# Mutating a helical minibinder against barstar

Target, the ribonuclease (barnase) inhibitor barstar from Actinomadura coerulea: MTSPPHWLTLTSDPVPGAVDGHACRTRAAFFHEAARALDLPDYFGHNWDALLDCLRDLDQPALTVARADELLAEEDPRDLAILLEILAEREVPTTFAAAPERMPVLRTRLAAALP

Starting binder, 94 residues: MRRLEEIFEEEFEEAMRKFSDVIRRTLDDPEEVERFRELARKSAEESFERFKRRNRGRLSEEELEEALREFFKSNGDHIVRKFLFIYRLLKARQ

Here is the predicted structure of the unmutated complex.
Amino acid sequence: MTSPPHWLTLTSDPVPGAVDGHACRTRAAFFHEAARALDLPDYFGHNWDALLDCLRDLDQPALTVARADELLAEEDPRDLAILLEILAEREVPTTFAAAPERMPVLRTRLAAALP
Amino acid sequence: MRRLEEIFEEEFEEAMRKFSDVIRRTLDDPEEVERFRELARKSAEESFERFKRRNRGRLSEEELEEALREFFKSNGDHIVRKFLFIYRLLKARQ
């Protein structure tokens, strides 16, 4: 696998205060957790375009996900690809954390979802 | 393709109608209402273009139409509520 894009960091270190990928295995759960973690406004519409719109308006947004190997794991792989596209468009500093033994799963999913 | 644009127009107008009373109460000036509508439409059009790009070639035409209606239900509300929120903040400063 080539190097991840510059806005994305992969780590096996503990990441306090992160969105828990285990709690975000579905799209709906991710939107709820992201709204809390990013302090998204009350009008957030819980869809991908709404997320992009909100990230555009935030001052220096950043996203950290623990157990990122489980993020959106119950959804079509296209959902992860859309999330990465949104993060890339705004170059949102993003950290995906996973246990060392789960890192290969995460890297495989990212390789399939990134262009 | 022309059918998706017709659905977009219908859903946008429905969203504007759904919030028409709140829009009138929040915006005192007909010119502000017109500008609100123009901004909301531009934002909705950007979302519509992204929707078309992400779903083209993956669904039947009828599945696309259904997906668009579902998509716009949440996205239309988001757009209108965002601009209402912004206008309320601006008025609170006055």

The site on barstar comprised a loop spanning Asp42 to Asn47, an acidic helix carrying Asp49, Asp53 and Asp57, and a flank formed by Arg78, Ile82 and Glu85. The binder faced it with helices 2 and 3 and the loop between them. Every structure and outcome described here was predicted by computer, not measured.

Each mutant was made from the baseline, the best design up to that point, and compared with it. Mutated residues are always the binder's, and the partners they touch are barstar's.

## The centre of the site and its flanks

The first mutant was Glu46Tyr + Arg53Asp + His78Ile. Glu46 had grazed barstar's Arg56, and Arg53 had formed a salt bridge with Glu85. His78 had nestled against barstar's Tyr43, Phe44, Gly45 and Ala50, hydrogen bonding to Asp53 and the backbone of Tyr43 and Gly45. The mutant ranked far lower, with no reliable binding pose. Isoleucine cannot make histidine's hydrogen bonds, and aspartate would repel Glu85, so either could have contributed.

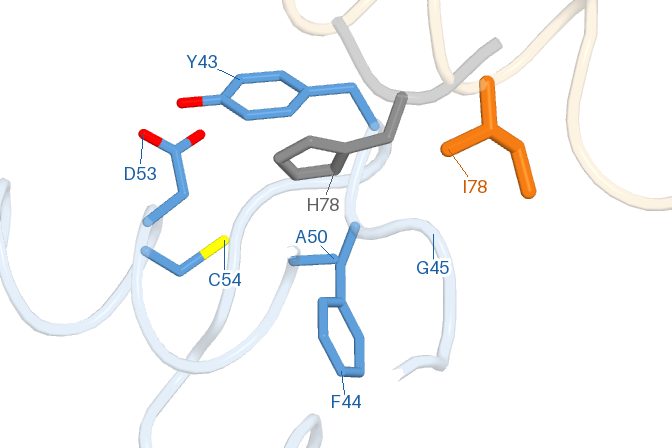
His78Ile overlaid on the baseline pose near barstar's Tyr43, Gly45 and Asp53, with the old side chain gray, the new one orange and target residues blue. Dashes in these pictures mark polar contacts in a single prediction; the text follows the consensus of the predictions, so the two can differ.

Ser47His + Arg54Asp + His78Phe changed that histidine again, along with two partners of barstar's Asp49. Ser47 had hydrogen bonded to this aspartate, while Arg54 had formed a salt bridge with it, packed against Ile82 and made a backbone hydrogen bond with Arg78. This combination ranked far lower and could not be placed with confidence. Plausibly, phenylalanine's ring lacked the necessary polar atoms, or the new aspartate repelled Asp49.

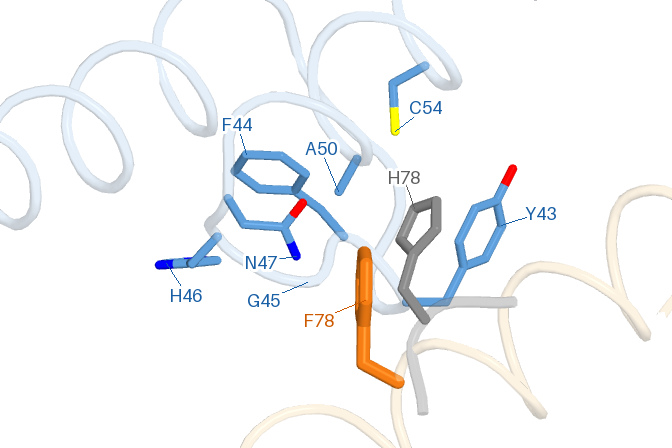
His78Phe overlaid on the baseline pose near barstar's Tyr43, Phe44 and Gly45.

Arg81Met + Lys82Arg + Phe85Leu altered the residues around barstar's Tyr43. Arg81 had brushed that ring and Phe85 had rested on it, as had Lys82, which also made salt bridges to Asp53 and Asp57. The result ranked far below the baseline, and its pose was uncertain. Position 82 stayed positive, so the trouble may have been the changed shape of the surface meeting the tyrosine.

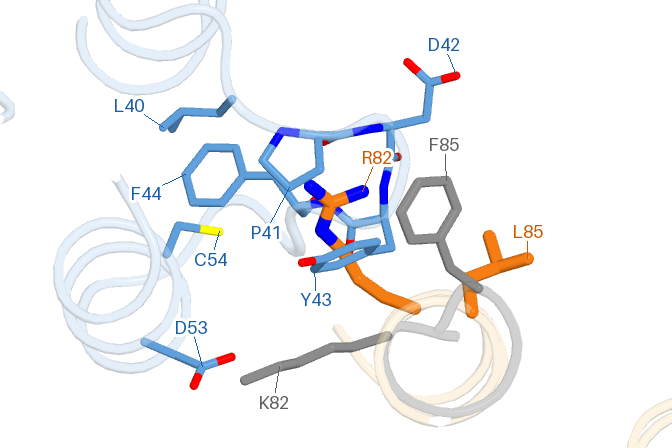
Lys82Arg and Phe85Leu overlaid on the baseline pose near barstar's Tyr43 and Asp53.

Arg54Val changed only the arginine that reached barstar's Asp49, Arg78 and Ile82. It ranked far lower, leaving no trustworthy pose. Valine is short, uncharged and less suited to a helix, which suggested that this position needed arginine's reach and its charge opposite Asp49.

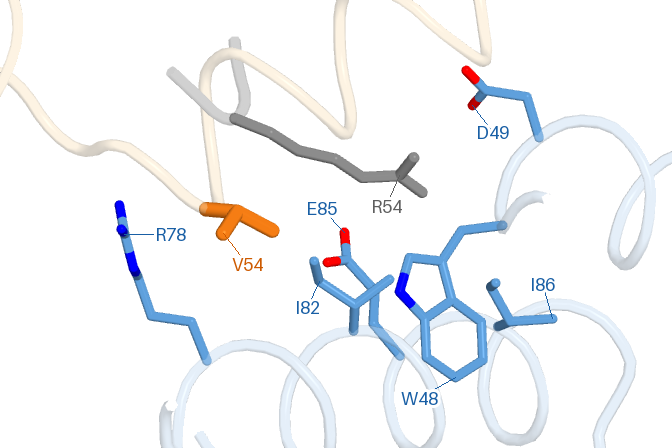
Arg54Val beside barstar's Asp49, Arg78 and Ile82.

In Arg53Gln + Asn55Lys + Asn75Phe, the arginine had paired with barstar's Glu85. Asn55 had lightly touched Arg78, and Asn75 had skimmed Asn47, Asp49 and Ala50. The ranking fell far, and no clear binding arrangement emerged. A lost salt bridge, a lysine near barstar's Arg78 and a bulky ring against polar groups were all possible causes.

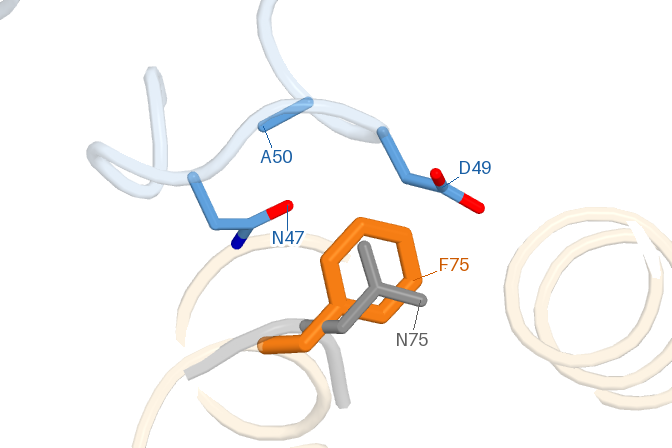
Asn75Phe overlaid on the baseline pose near barstar's Asn47, Asp49 and Ala50.

## Behind and beside the contact face

Leu68Phe replaced a helix 3 residue that had no steady contact with barstar. It ranked far higher and became the baseline. The phenylalanine made no steady contact either, so its own contacts did not explain the gain. A larger hydrophobic side chain may have improved packing within the binder and steadied the helices presented to the target.

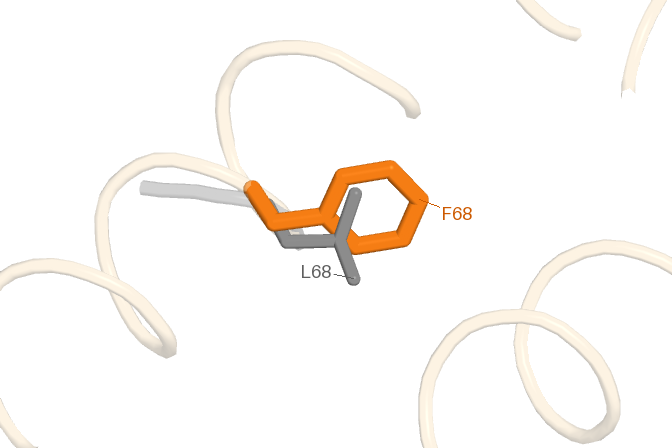
Leu68Phe, with no barstar residue close enough to draw.

Arg35Glu reversed a charge on helix 2, also at a position without a lasting target contact. This mutant ranked far lower and had no dependable pose. The contacts offered no explanation, though the reversal could have disturbed the binder's fold or weakened its predicted attraction to the acidic site.

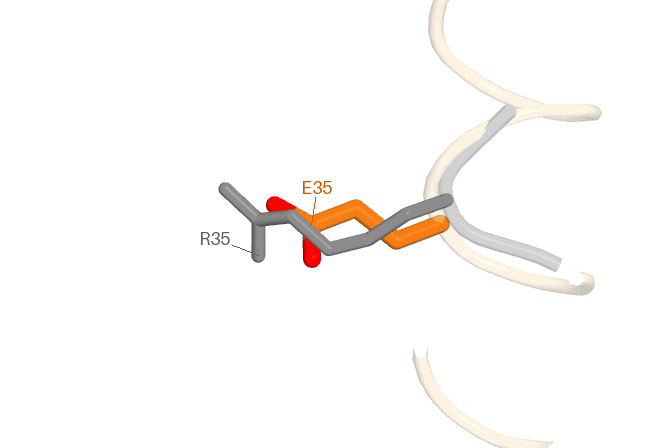
Arg35Glu overlaid on the baseline pose, with no barstar residue close enough to draw.

Ser74Asp changed a small helix 3 residue that had hydrogen bonded to barstar's Asn47. It too ranked far lower. The aspartate only grazed Gly45 and Asn47, and the hydrogen bond was gone. A small neutral hydroxyl probably suited this spot better than a negative charge beside an already acidic surface.

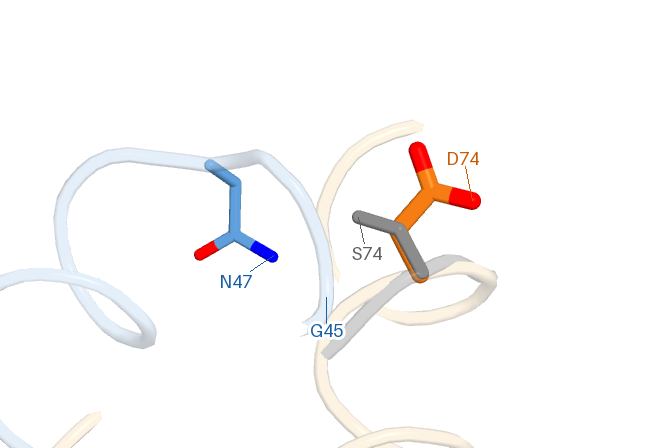
Ser74Asp beside barstar's Gly45 and Asn47.

## Across helix 2, the loop and helix 3

Arg54Val + Arg81Lys + Phe85Leu touched both ends of the site. In the current baseline, Arg54 had paired with barstar's Asp49 and leaned on Ile82, while Arg81 and Phe85 had packed against Tyr43. The mutant ranked far lower, without a convincing pose. Arg54Val alone had done the same to the starting design, so little could be inferred about the other two mutations.

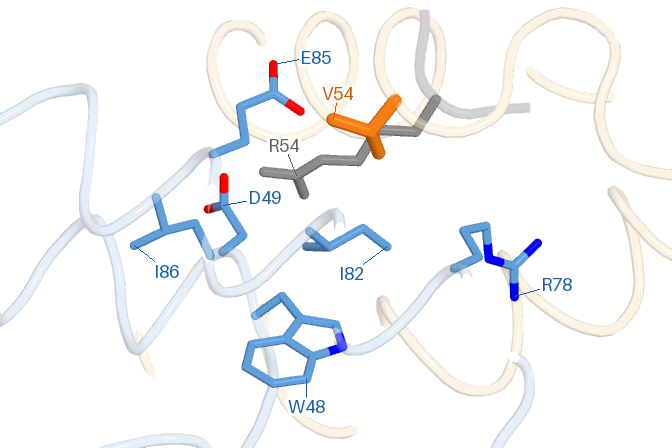
Arg54Val beside barstar's Asp49, Ile82 and Glu85.

Next came Arg50Ala + Arg58Met + Asn75Met. Arg50 had made a salt bridge to barstar's Asp49 and packed against Leu52, although it lay near the like-charged Arg56. Arg58 had rested against another positive residue, Arg78, and Asn75 against Asn47. Together the mutations ranked far lower, and the binder's placement was unresolved. Any relief from repulsion may have been outweighed by losing the salt bridge.

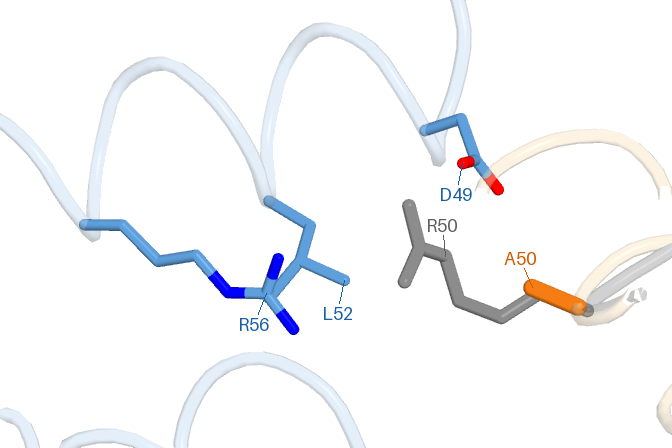
Arg50Ala overlaid on the baseline pose near barstar's Asp49, Leu52 and Arg56.

Pro30Gly + Ser43Leu + Phe85His combined two helix 2 positions lacking steady target contacts with the phenylalanine on barstar's Tyr43. It ranked higher, and all three mutations entered the baseline. Leu43 now packed against barstar's Asp53, His85 kept the contact with Tyr43, and Gly30 stayed clear of the target. The binder's unchanged Glu46 also gained a salt bridge to barstar's Arg56. The broader contact along helix 2 may have helped, but no single mutation could be credited.

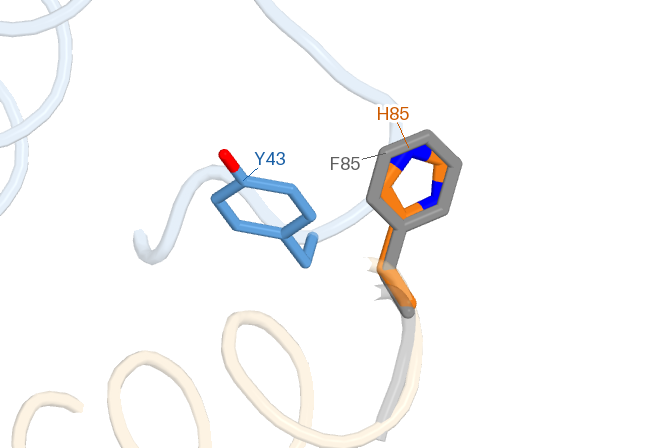
Phe85His beside barstar's Tyr43.

In Phe36Leu + Arg58Tyr + Asp77Ser, only the loop residue Arg58 had steadily touched the target, lying against barstar's Arg78. This mutant ranked higher still and was carried forward whole. Tyr58 packed against Arg78, while Leu36 and Ser77 made no steady contact. An aromatic ring can lie against arginine without charge repulsion, a plausible benefit, though the accompanying mutations may also have mattered.

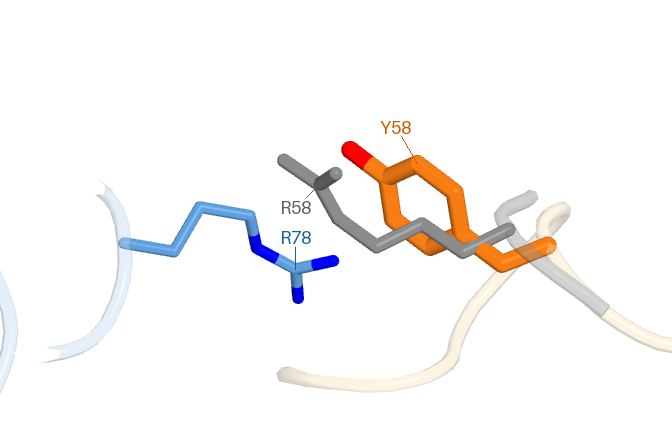
Arg58Tyr beside barstar's Arg78.

## Around the aspartates and the outer surface

Arg50Met + Arg54Ser + His78Gln replaced the arginines paired with barstar's Asp49 and the histidine bonded to Asp53 and the loop backbone. It ranked far lower, and the prediction settled on no firm pose. Neutral side chains could not preserve the salt bridges, and glutamine, although polar, may not have matched histidine's geometry.

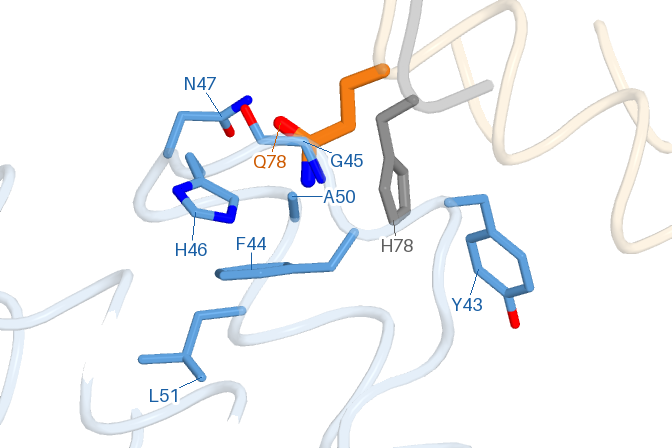
His78Gln overlaid on the baseline pose near barstar's Tyr43, Gly45 and Ala50.

Leu43Gln put a polar side chain where leucine had packed against barstar's Asp53. It ranked about level with the baseline and was not kept. Gln43 hydrogen bonded to Asp53, the binder's Phe71 gained packing against Asn47, and its Ser74 bonded to the backbone of Gly45. Meanwhile, the binder lost the salt bridges from Glu46 to barstar's Arg56 and from Lys82 to barstar's Asp57, as well as Ser47's packing against Asp49. Gains and losses apparently cancelled.

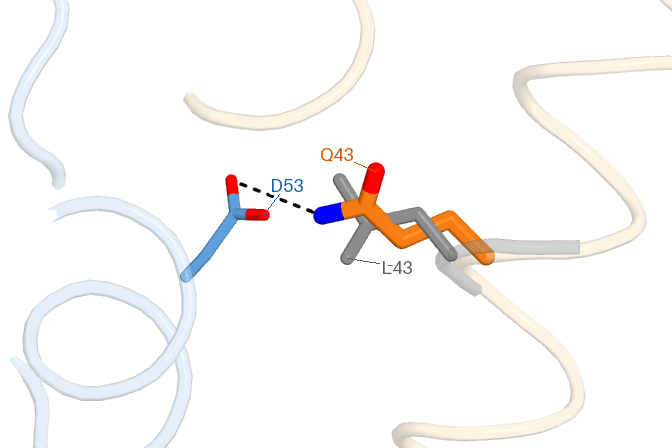
Leu43Gln beside barstar's Asp53.

Arg50Ala + Tyr58Pro + Arg81Gln spanned the interface. Arg50 had engaged barstar's Asp49 and Leu52, Tyr58 had covered Arg78, and Arg81 had packed against Tyr43 while hydrogen bonding to the backbone of Asp42. This design ranked far lower. Ala50 scarcely reached Asp49, Pro58 had no steady contact, and Gln81 kept the packing but not the hydrogen bond. The smaller side chains probably gave up too much contact between them.

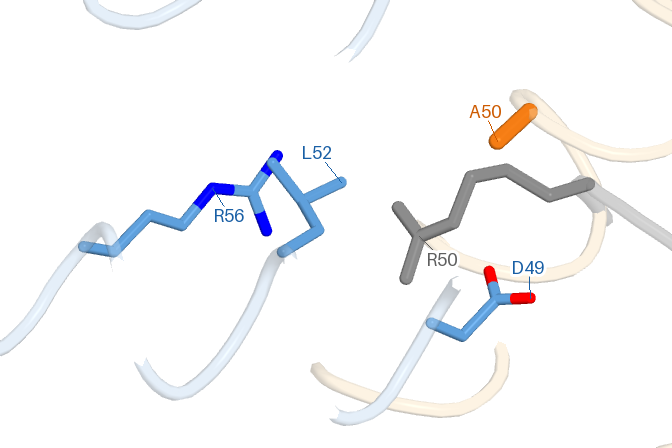
Arg50Ala beside barstar's Asp49, Leu52 and Arg56.

Lys82Met exchanged the lysine that had lain against barstar's Tyr43 and formed salt bridges with Asp53 and Asp57. The ranking was far lower. Methionine still packed against Tyr43 but engaged neither aspartate. Because the two side chains are similar in size, the missing positive charge was the likely cause. Leu43Gln had lost the Asp57 pairing without an overall cost, hinting that Asp53 was the more important partner.

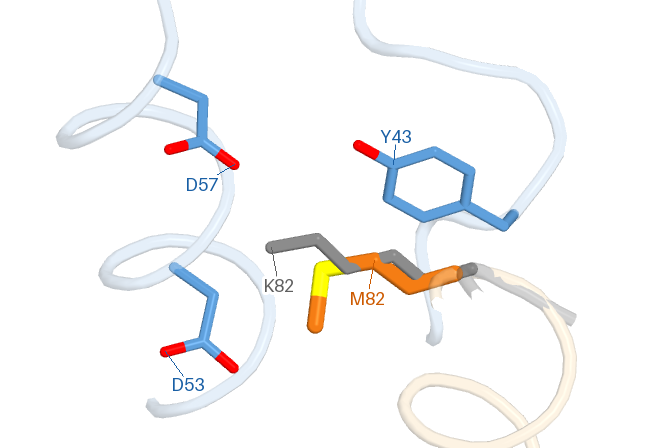
Lys82Met beside barstar's Tyr43, Asp53 and Asp57.

Leu43Ile + Glu46Trp + Ser47Ala reworked a stretch of helix 2 whose residues had contacted barstar's Asp53, Arg56 and Asp49, respectively. It ranked far lower and yielded no credible pose. Tryptophan could not keep the salt bridge and may have crowded the interface, although isoleucine's branching or the lost serine hydroxyl could have contributed.

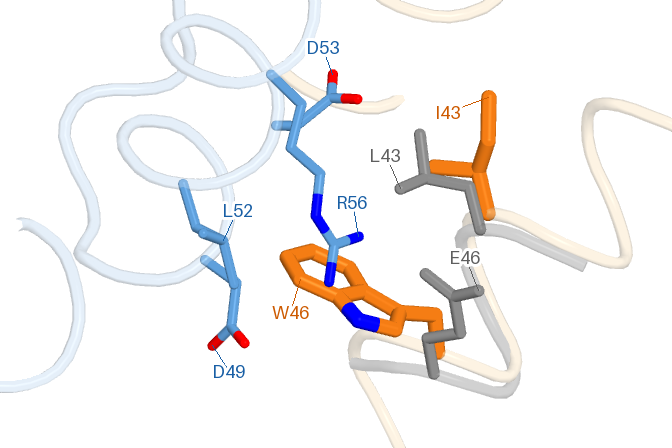
Glu46Trp and Leu43Ile overlaid on the baseline pose near barstar's Asp49, Asp53 and Arg56.

Glu14Arg + Arg25Glu + Leu89Lys changed two residues in helix 1 and one in helix 3, none in steady contact with barstar. The ranking was essentially unchanged, so the baseline stood. The new side chains also stayed off the target, and the opposite charge reversals may have offset each other.

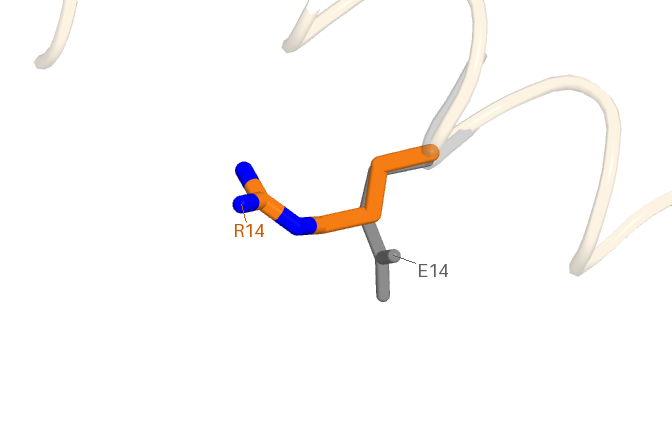
Glu14Arg, with no barstar residue close enough to draw.

## What barstar wants from a binder

The best design carried Pro30Gly + Phe36Leu + Ser43Leu + Arg58Tyr + Leu68Phe + Asp77Ser + Phe85His. It ranked far higher than the starting binder, and its interface was predicted with confidence.

Final sequence: MRRLEEIFEEEFEEAMRKFSDVIRRTLDDGEEVERLRELARKLAEESFERFKRRNRGYLSEEELEEAFREFFKSNGSHIVRKFLHIYRLLKARQ

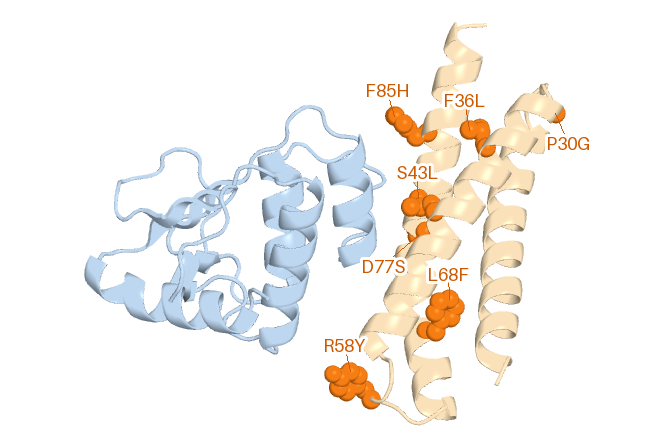
The final complex, with barstar pale blue, the binder pale orange and side chains that differ from the start shown as orange spheres.

The predictions favored long, positive side chains facing barstar's aspartates: the binder's Arg50 and Arg54 at Asp49, and its Lys82 at Asp53 and Asp57. Single mutations supported this for Arg54 and Lys82. They also favored a small hydroxyl at binder position 74 for barstar's Asn47, and histidine at 78 for the loop backbone and Asp53, although His78 was only ever changed alongside other residues.

Around that core, the favored design placed Arg81 and a ring at position 85 against barstar's Tyr43, and Tyr58 against barstar's Arg78. Its Ser47 and Phe71 packed against barstar's Asp49, its Glu46 paired with barstar's Arg56, and position 43 accepted leucine or glutamine. Away from the interface, the predictions strongly preferred phenylalanine to leucine at 68 and arginine to glutamate at 35.

The changes they disfavored were neutralizing the basic anchors, putting an acid at position 74, and combinations that replaced His78 or put bulky rings at 46 or 75.